The target is a gamma-crystallin M2-like protein from Clupeocephala, a large group of bony fishes; the chain used here may be only one domain of it. Gamma-crystallins are best known as structural proteins of the eye lens. The binder is a nanobody, a single antibody domain that binds mainly through three loops, CDR1, CDR2 and CDR3. All structures and binding effects described here were computed, not measured. Both chains are numbered sequentially from their first residue.

Target sequence: MGKIIFYEGRNFQGRHWECSSDCMDTFRHFNCCNSIRVSGGHWVAYEKPYYMGYQYILGPGEYPDYHCWMGFNNCIRSCQMFPPVLRQVIA

Starting design: EVQLVESGGGLVQTGGSLRLSCTASGSISSFYSMGWYRQVPGTQYELVAGIQPFNFLIYEDSVKGRFTISRDNAKNTLYLQMNSLKPEDTGMYYCAGYSRSTGSISWGQGTQVTVSS

In its modelled pose, the starting design covered two target strands (Q55 to L58 and G61 to Y63), a short helical stretch (H67 to W69) and nearby loops. From CDR1, Y32 hydrogen-bonded to target H42 and the backbone of target G59. CDR2 laid P53, F54, F56 and I58 over the first strand, while its Q52 hydrogen-bonded to the backbones of target I57 and W69. In CDR3, Y98 reached the backbone of target E62 and packed against target Y63 and C68. Framework residues Y37, L47 and E60 filled in around target H67, M70 and F72.

Each step below changed one or more residues of the incumbent, the best design so far. Try to guess each outcome before reading on.

## Step 1: R100->V

R100 sat in CDR3, where its long, positively charged side chain hydrogen-bonded to the backbone of target P60. The substitution put a short, nonpolar valine there.

Predicted binding was stronger, and V100 was carried forward. The new side chain only grazed target P60 and G61, so the model showed a lost hydrogen bond and little visible in return. One plausible reason is that valine has no charge to strip of water when the surfaces meet.

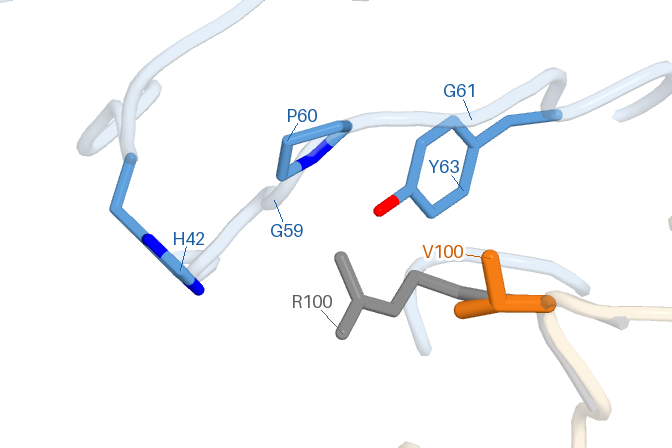
R100->V in close-up, with the old side chain gray, the new one orange, and target residues H42, G59, P60, G61 and Y63 blue. Each close-up shows one of several predicted models, with close polar atoms joined by dashes; only those that persist from model to model count as bonds in the text.

## Step 2: F56->R and Y59->R

Both residues belonged to CDR2. F56 packed its ring against target I57 and F82, and Y59 lightly touched target Y54 and F72. Each was replaced by arginine.

The pair was predicted to destabilize the complex severely, and the incumbent stayed. The model settled on no trustworthy placement, so new contacts could not be read. A likely contributor was the charged arginine at 56, set against a greasy patch that had suited phenylalanine, though the pair was not separated.

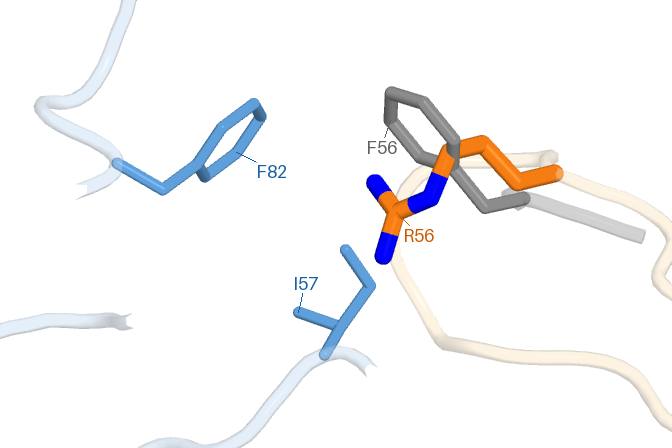
F56->R, laid onto the earlier design's pose, with target residues I57 and F82.

## Step 3: S33->N and I105->L

S33, in CDR1, packed against target M70. I105, in CDR3, packed against target H67 and C68. Asparagine replaced the first and leucine the second.

This pair was predicted to boost binding, and both changes were kept. N33 still packed against target M70 and now hydrogen-bonded to the backbone of target C68, while L105 made only light contact with target H67. The longer, polar amide of asparagine probably helped, but the two substitutions were never tested apart.

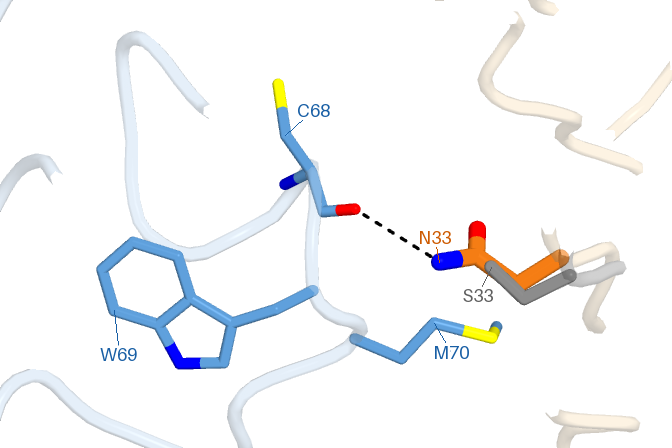
S33->N in close-up, with target residues C68, W69 and M70.

## Step 4: Y59->R and S104->T

Y59, in CDR2, still had only its light touch on target Y54 and F72. S104, in CDR3, had no steady contact with the target. They became arginine and threonine.

Predicted binding was stronger again, so R59 and T104 joined the incumbent. Neither position changed its own contacts: R59 brushed the same two residues and T104 touched nothing steadily. The one gain was elsewhere, where the binder's Y32 now packed against target L58. The contacts do not explain the improvement.

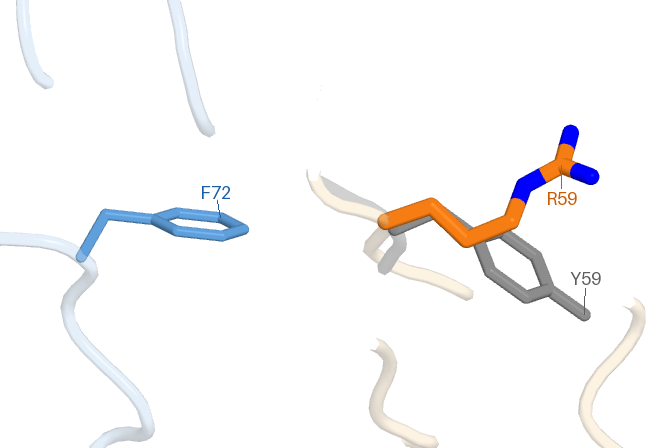
Y59->R in close-up, with target residue F72.

## Step 5: N33->Q and Q52->L

N33 held its hydrogen bond to the backbone of target C68 and its packing on target M70. Q52, in CDR2, hydrogen-bonded to the backbones of target Q55 and I57 and packed on I57. The substitutions were glutamine at 33 and leucine at 52.

Together they were predicted to diminish binding, and neither was kept. Q33 hydrogen-bonded to the backbone of target I57 instead of C68, while L52 packed against target Y56 and M70. The binder's Y32 lost its hydrogen bond to target G59 and its packing on L58 and Y63. Leucine cannot form side-chain hydrogen bonds, which may account for part of the loss.

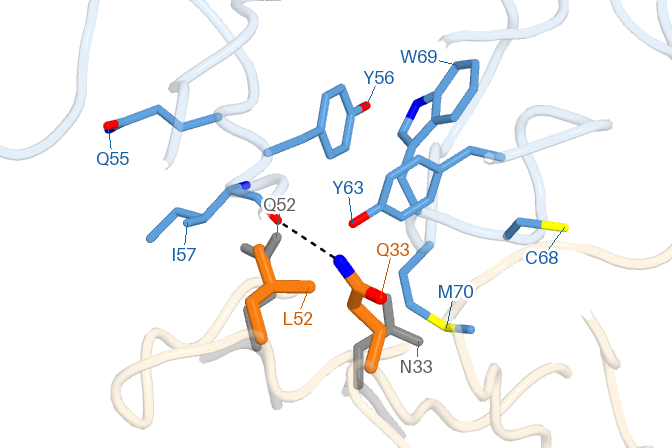
Q52->L and N33->Q in close-up, with target residues Q55, Y56, I57, Y63, C68, W69 and M70.

## Step 6: N33->D and G50->P

N33 had the same hydrogen bond and packing as before. G50, at the start of CDR2, just touched target M70. Aspartate went in at 33 and proline at 50.

The complex was predicted to be strongly destabilized, and the incumbent was unchanged. No dependable pose emerged, leaving no contacts to compare. Proline is far more rigid than glycine and may have disturbed the loop, but the contribution of aspartate cannot be ruled out.

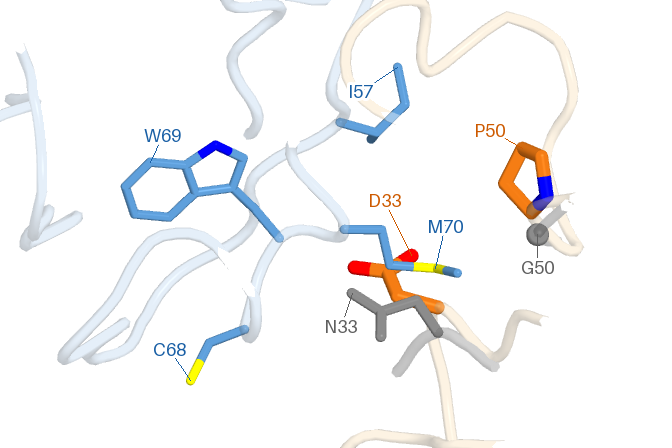
N33->D and G50->P, laid onto the earlier design's pose, with target residues I57, C68, W69 and M70.

## Step 7: N33->F and G35->V

Position 33 was changed again, this time to phenylalanine, which would replace the asparagine's hydrogen bond to target C68 with a large nonpolar ring. Alongside it, G35, a CDR1 glycine with slight contact to target M70, became valine.

Predicted binding was much weaker, and both changes were dropped. Again the model gave no reliable arrangement. The side chain added at 35, where glycine had none, is one possible cause, but the pairing leaves the effect of F33 unresolved.

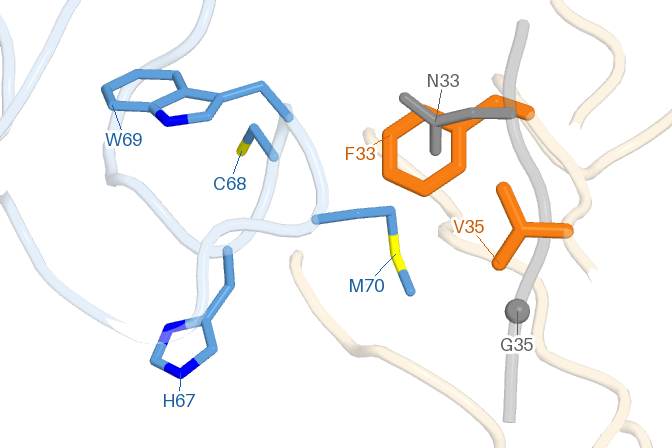
N33->F and G35->V in close-up, with target residues H67, C68, W69 and M70.

## Step 8: M34->V and S99->N

M34, in CDR1, had marginal contact with target M70. S99, in CDR3, had no steady target contact. Valine and asparagine replaced them.

The pair was predicted to stabilize the complex, and V34 and N99 were carried forward. At the edited positions nothing visible changed. Elsewhere, the backbone of the binder's D61 gained a hydrogen bond to target Y54 and D61 packed against that residue, while Y32 stopped packing on target G59. How the substitutions led to this is not clear from the contacts.

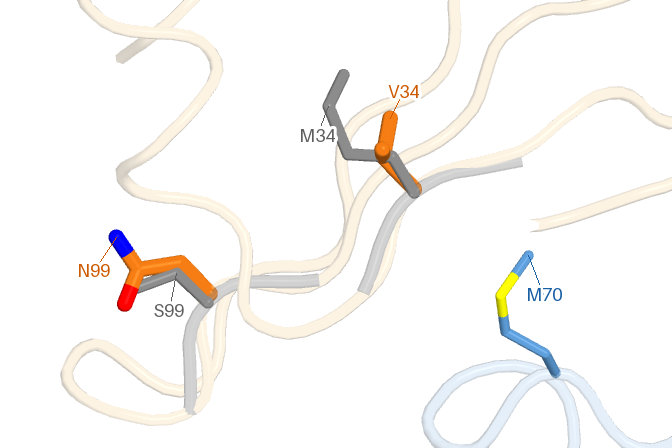
M34->V and S99->N in close-up, with target residue M70.

## Step 9: N55->W and Y98->V

N55, in CDR2, grazed target I90. Y98, in CDR3, hydrogen-bonded to the backbone of target E62 and packed against target Y63 and C68. Tryptophan replaced the first and valine the second.

Predicted binding was far weaker, and the incumbent stood. The model offered no confident placement. Valine has neither the ring nor the hydroxyl of tyrosine, so losing Y98 is a reasonable suspect, though W55 may also have done harm.

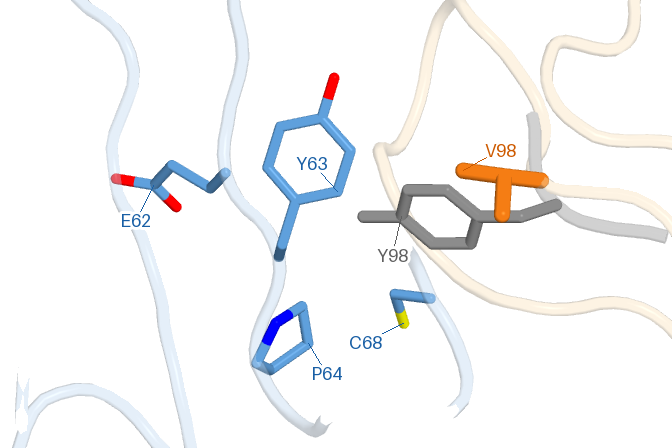
Y98->V in close-up, with target residues E62, Y63, P64 and C68.

## Step 10: Q52->G and F56->N

Q52 was hydrogen-bonded to the backbones of target Q55 and I57, and F56 was packed against target I57 and F82. They became glycine and asparagine.

This combination was predicted to diminish binding and was set aside. G52 had no steady contact, and N56 kept target I57 but lost F82. The binder's Y32, N33 and Y37 gained packing on target G59, W69 and M70 respectively, evidently without making up the difference. The likeliest reason is that glycine has no side chain to replace the hydrogen bonds of Q52.

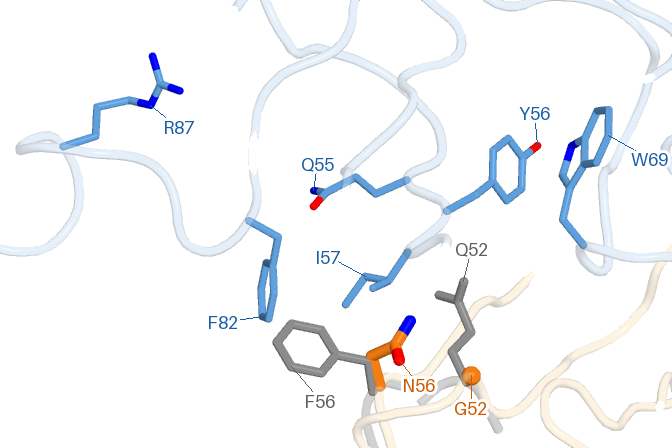
Q52->G and F56->N in close-up, with target residues Q55, Y56, I57, W69, F82 and R87.

## Step 11: N55->T and V100->S

N55 still had its faint contact with target I90. V100, introduced in the first step, now packed against target G61 and Y63. The substitutions were threonine at 55 and serine at 100.

Predicted binding was weaker, so both reverted. Neither new residue held a steady contact. Serine is smaller and more polar than valine, which fits the lost packing at 100, but T55 was changed in the same step.

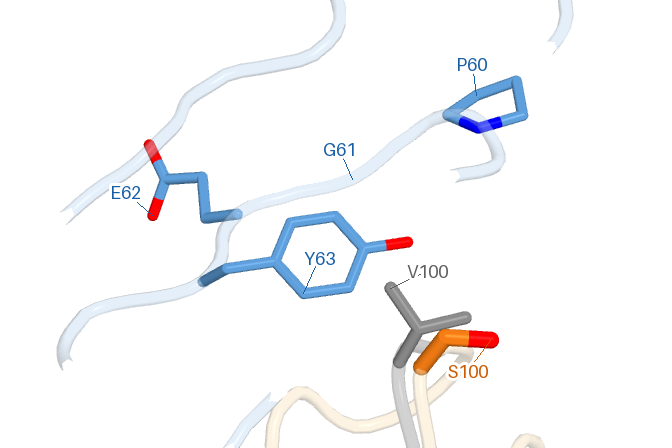
V100->S in close-up, with target residues P60, G61, E62 and Y63.

## Step 12: F54->S

F54, in CDR2, packed against target H42, I57 and F82. Here it alone was changed, to serine.

The substitution was predicted to diminish binding, and F54 was retained. S54 merely grazed target Q88. The binder's N55 gained a hydrogen bond to the backbone of target Q55, and its L57 packed against target Y56 and F72. Against that, Y32 lost its hydrogen bond to target H42, Q52 lost the one to Q55, and P53 no longer packed on I57. A small polar side chain probably cannot replace the broad nonpolar contact of phenylalanine.

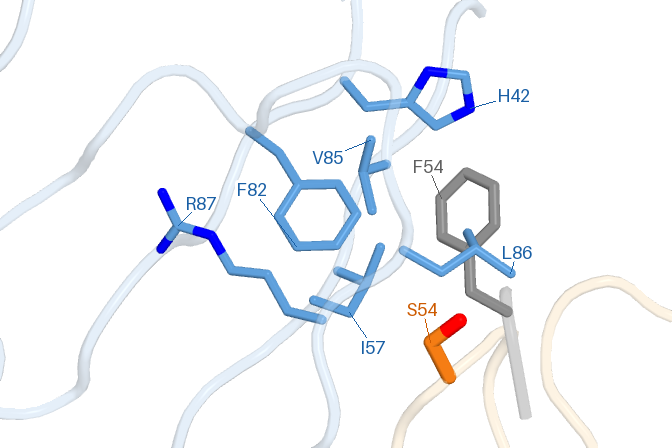
F54->S in close-up, with target residues H42, I57, F82, V85, L86 and R87.

## Step 13: L57->I and Y98->R

L57, in CDR2, had no steady contact with the target. Y98 made its usual hydrogen bond to the backbone of target E62 and packed on target Y63 and C68. Isoleucine and arginine took their places.

Predicted binding was weaker, and the incumbent was kept. I57 on the binder remained without contact, while R98 reproduced every listed contact of the tyrosine. Losses appeared elsewhere: N33 to target C68, D61 to Y54, and V100 to G61. Y32 and L105 gained packing on target G59 and H67. Arginine lacks an aromatic ring, which may matter here, but the contacts do not settle it.

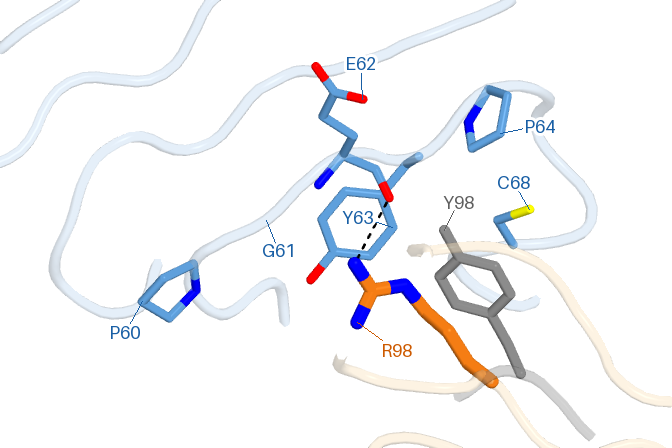
Y98->R in close-up, with target residues P60, G61, E62, Y63, P64 and C68.

## Step 14: V34->Y and F54->I

V34 had slight contact with target M70, and F54 packed against target H42, I57 and F82. The substitutions were tyrosine at 34 and isoleucine at 54.

The pair was predicted to destabilize the complex by a wide margin, and neither was kept. I54 still packed on target I57 and F82 but lost H42, and Y34 barely met M70. The binder's Q52, F56 and D61 lost contacts with target Q55, F82 and Y54, while Y37 gained M70. Isoleucine offers no aromatic ring, but these modest changes do not fully explain so large a drop.

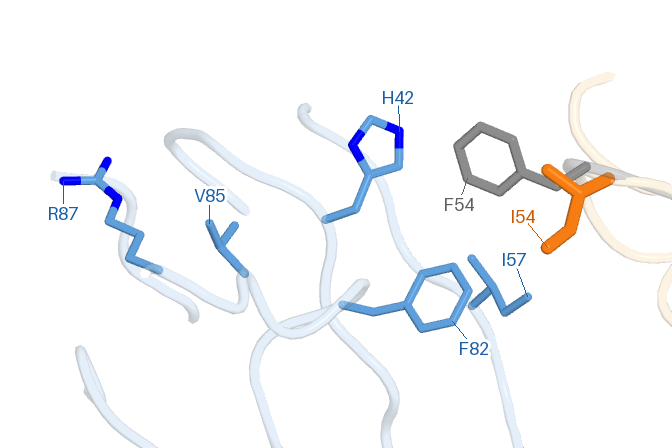
F54->I in close-up, with target residues H42, I57, F82, V85 and R87.

## Step 15: Y32->L and G35->F

Y32 hydrogen-bonded to target H42 and the backbone of target G59, and packed on target Y63. G35 just touched target M70. Leucine and phenylalanine replaced them.

Predicted binding was much weaker, and the incumbent remained. The model reached no confident pose. The bulky ring placed where glycine had no side chain may be to blame; the pairing prevents a firm verdict on L32.

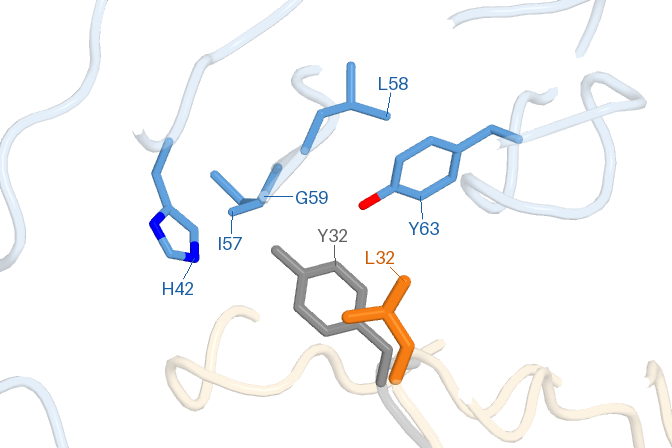
Y32->L, laid onto the earlier design's pose, with target residues H42, I57, L58, G59 and Y63.

## Step 16: Y98->W

Y98, with its hydrogen bond to target E62 and packing on Y63 and C68, was changed alone, to the larger aromatic tryptophan.

This was predicted to diminish binding sharply, so Y98 stayed. W98 packed against target E62, Y63 and C68 but lost the hydrogen bond, and V100 no longer packed on Y63. The missing hydrogen bond is a likely part of the cost.

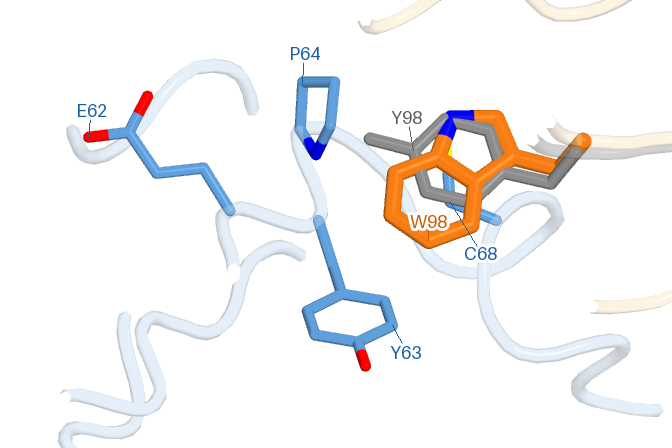
Y98->W in close-up, with target residues E62, Y63, P64 and C68.

## Step 17: Y32->D, N33->Y, N55->D and R59->Y

Four positions changed together. Y32 held hydrogen bonds to target H42 and G59 and packed on Y63; N33 hydrogen-bonded to the backbone of target C68 and packed on M70. N55 grazed target I90, and R59 brushed Y54 and F72. The last substitution restored the starting tyrosine at 59.

Predicted binding was stronger, and all four were adopted. D32 and D55 had no steady contact, and Y59 only skimmed target Y54. Y33, however, packed against target I57, Y63, W69 and M70 and hydrogen-bonded to Y63 and the backbone of I57. The binder's Y37 and L105 also gained contacts with target M70, G71 and C68, while I58 lost F72. Tyrosine's ring and hydroxyl plausibly compensated for what Y32 gave up, although no single change was isolated.

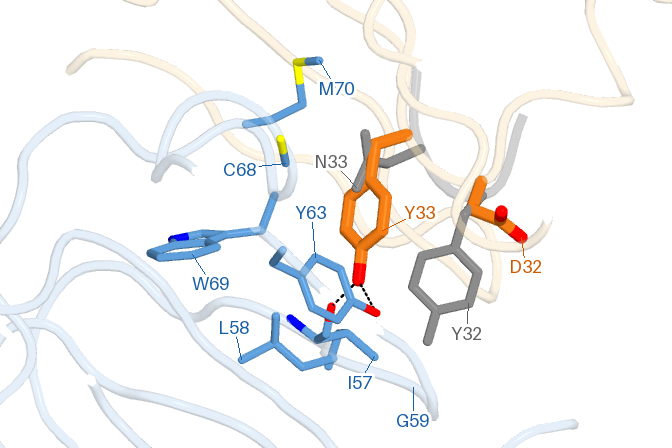
N33->Y and Y32->D in close-up, with target residues I57, L58, G59, Y63, C68, W69 and M70.

## What this target wants from a binder

The design from step 17 finished as the overall best, with predicted binding far stronger than at the start.

Final design: EVQLVESGGGLVQTGGSLRLSCTASGSISSFDYVGWYRQVPGTQYELVAGIQPFDFLIYEDSVKGRFTISRDNAKNTLYLQMNSLKPEDTGMYYCAGYNVSTGTLSWGQGTQVTVSS

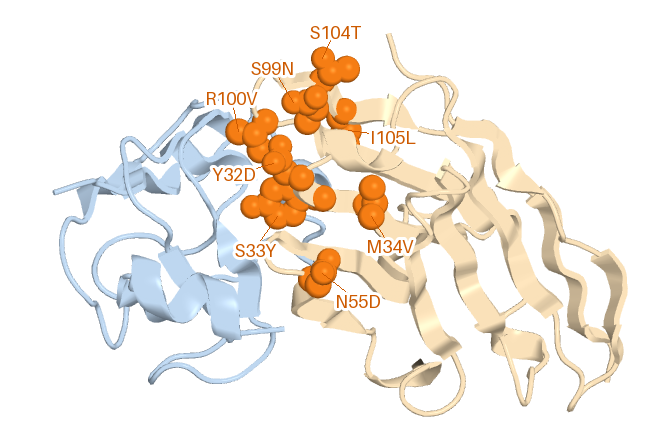
The whole final complex, with the target pale blue, the binder pale orange, and side chains that differ from the start shown as orange spheres.

The predictions favor a mostly nonpolar and aromatic surface with a few well-placed hydrogen bonds. At 98, they favor tyrosine: tryptophan alone was much worse, and arginine and valine each failed in pairs. Both the ring and the hydrogen bond to target E62 seem worth keeping. At 54, they favor phenylalanine against target H42, I57 and F82; serine alone weakened predicted binding, and isoleucine fared badly in a pair. Phenylalanine at 56 also looks preferable to arginine or asparagine, though neither was tested alone.

Q52 appears valuable for its hydrogen bonds to the target's strand backbone, since the pairs containing leucine or glycine there both lost ground. At 100, a small nonpolar valine was predicted to be better than arginine, and serine did worse in a pair. Position 33 can reach the centre of the site: asparagine and then tyrosine appeared in improved combinations, while glutamine, aspartate and phenylalanine appeared in poorer ones.

Some positions call for caution. Glycines 35 and 50 are best left alone, because every combination that replaced either was much worse. Position 59 tolerated both tyrosine and arginine, and position 32 did not strictly need tyrosine once Y33 was present. The clearest things to avoid are charge or lost bulk where phenylalanine meets target I57 and F82, and any change at 98 that gives up either the ring or the hydrogen bond.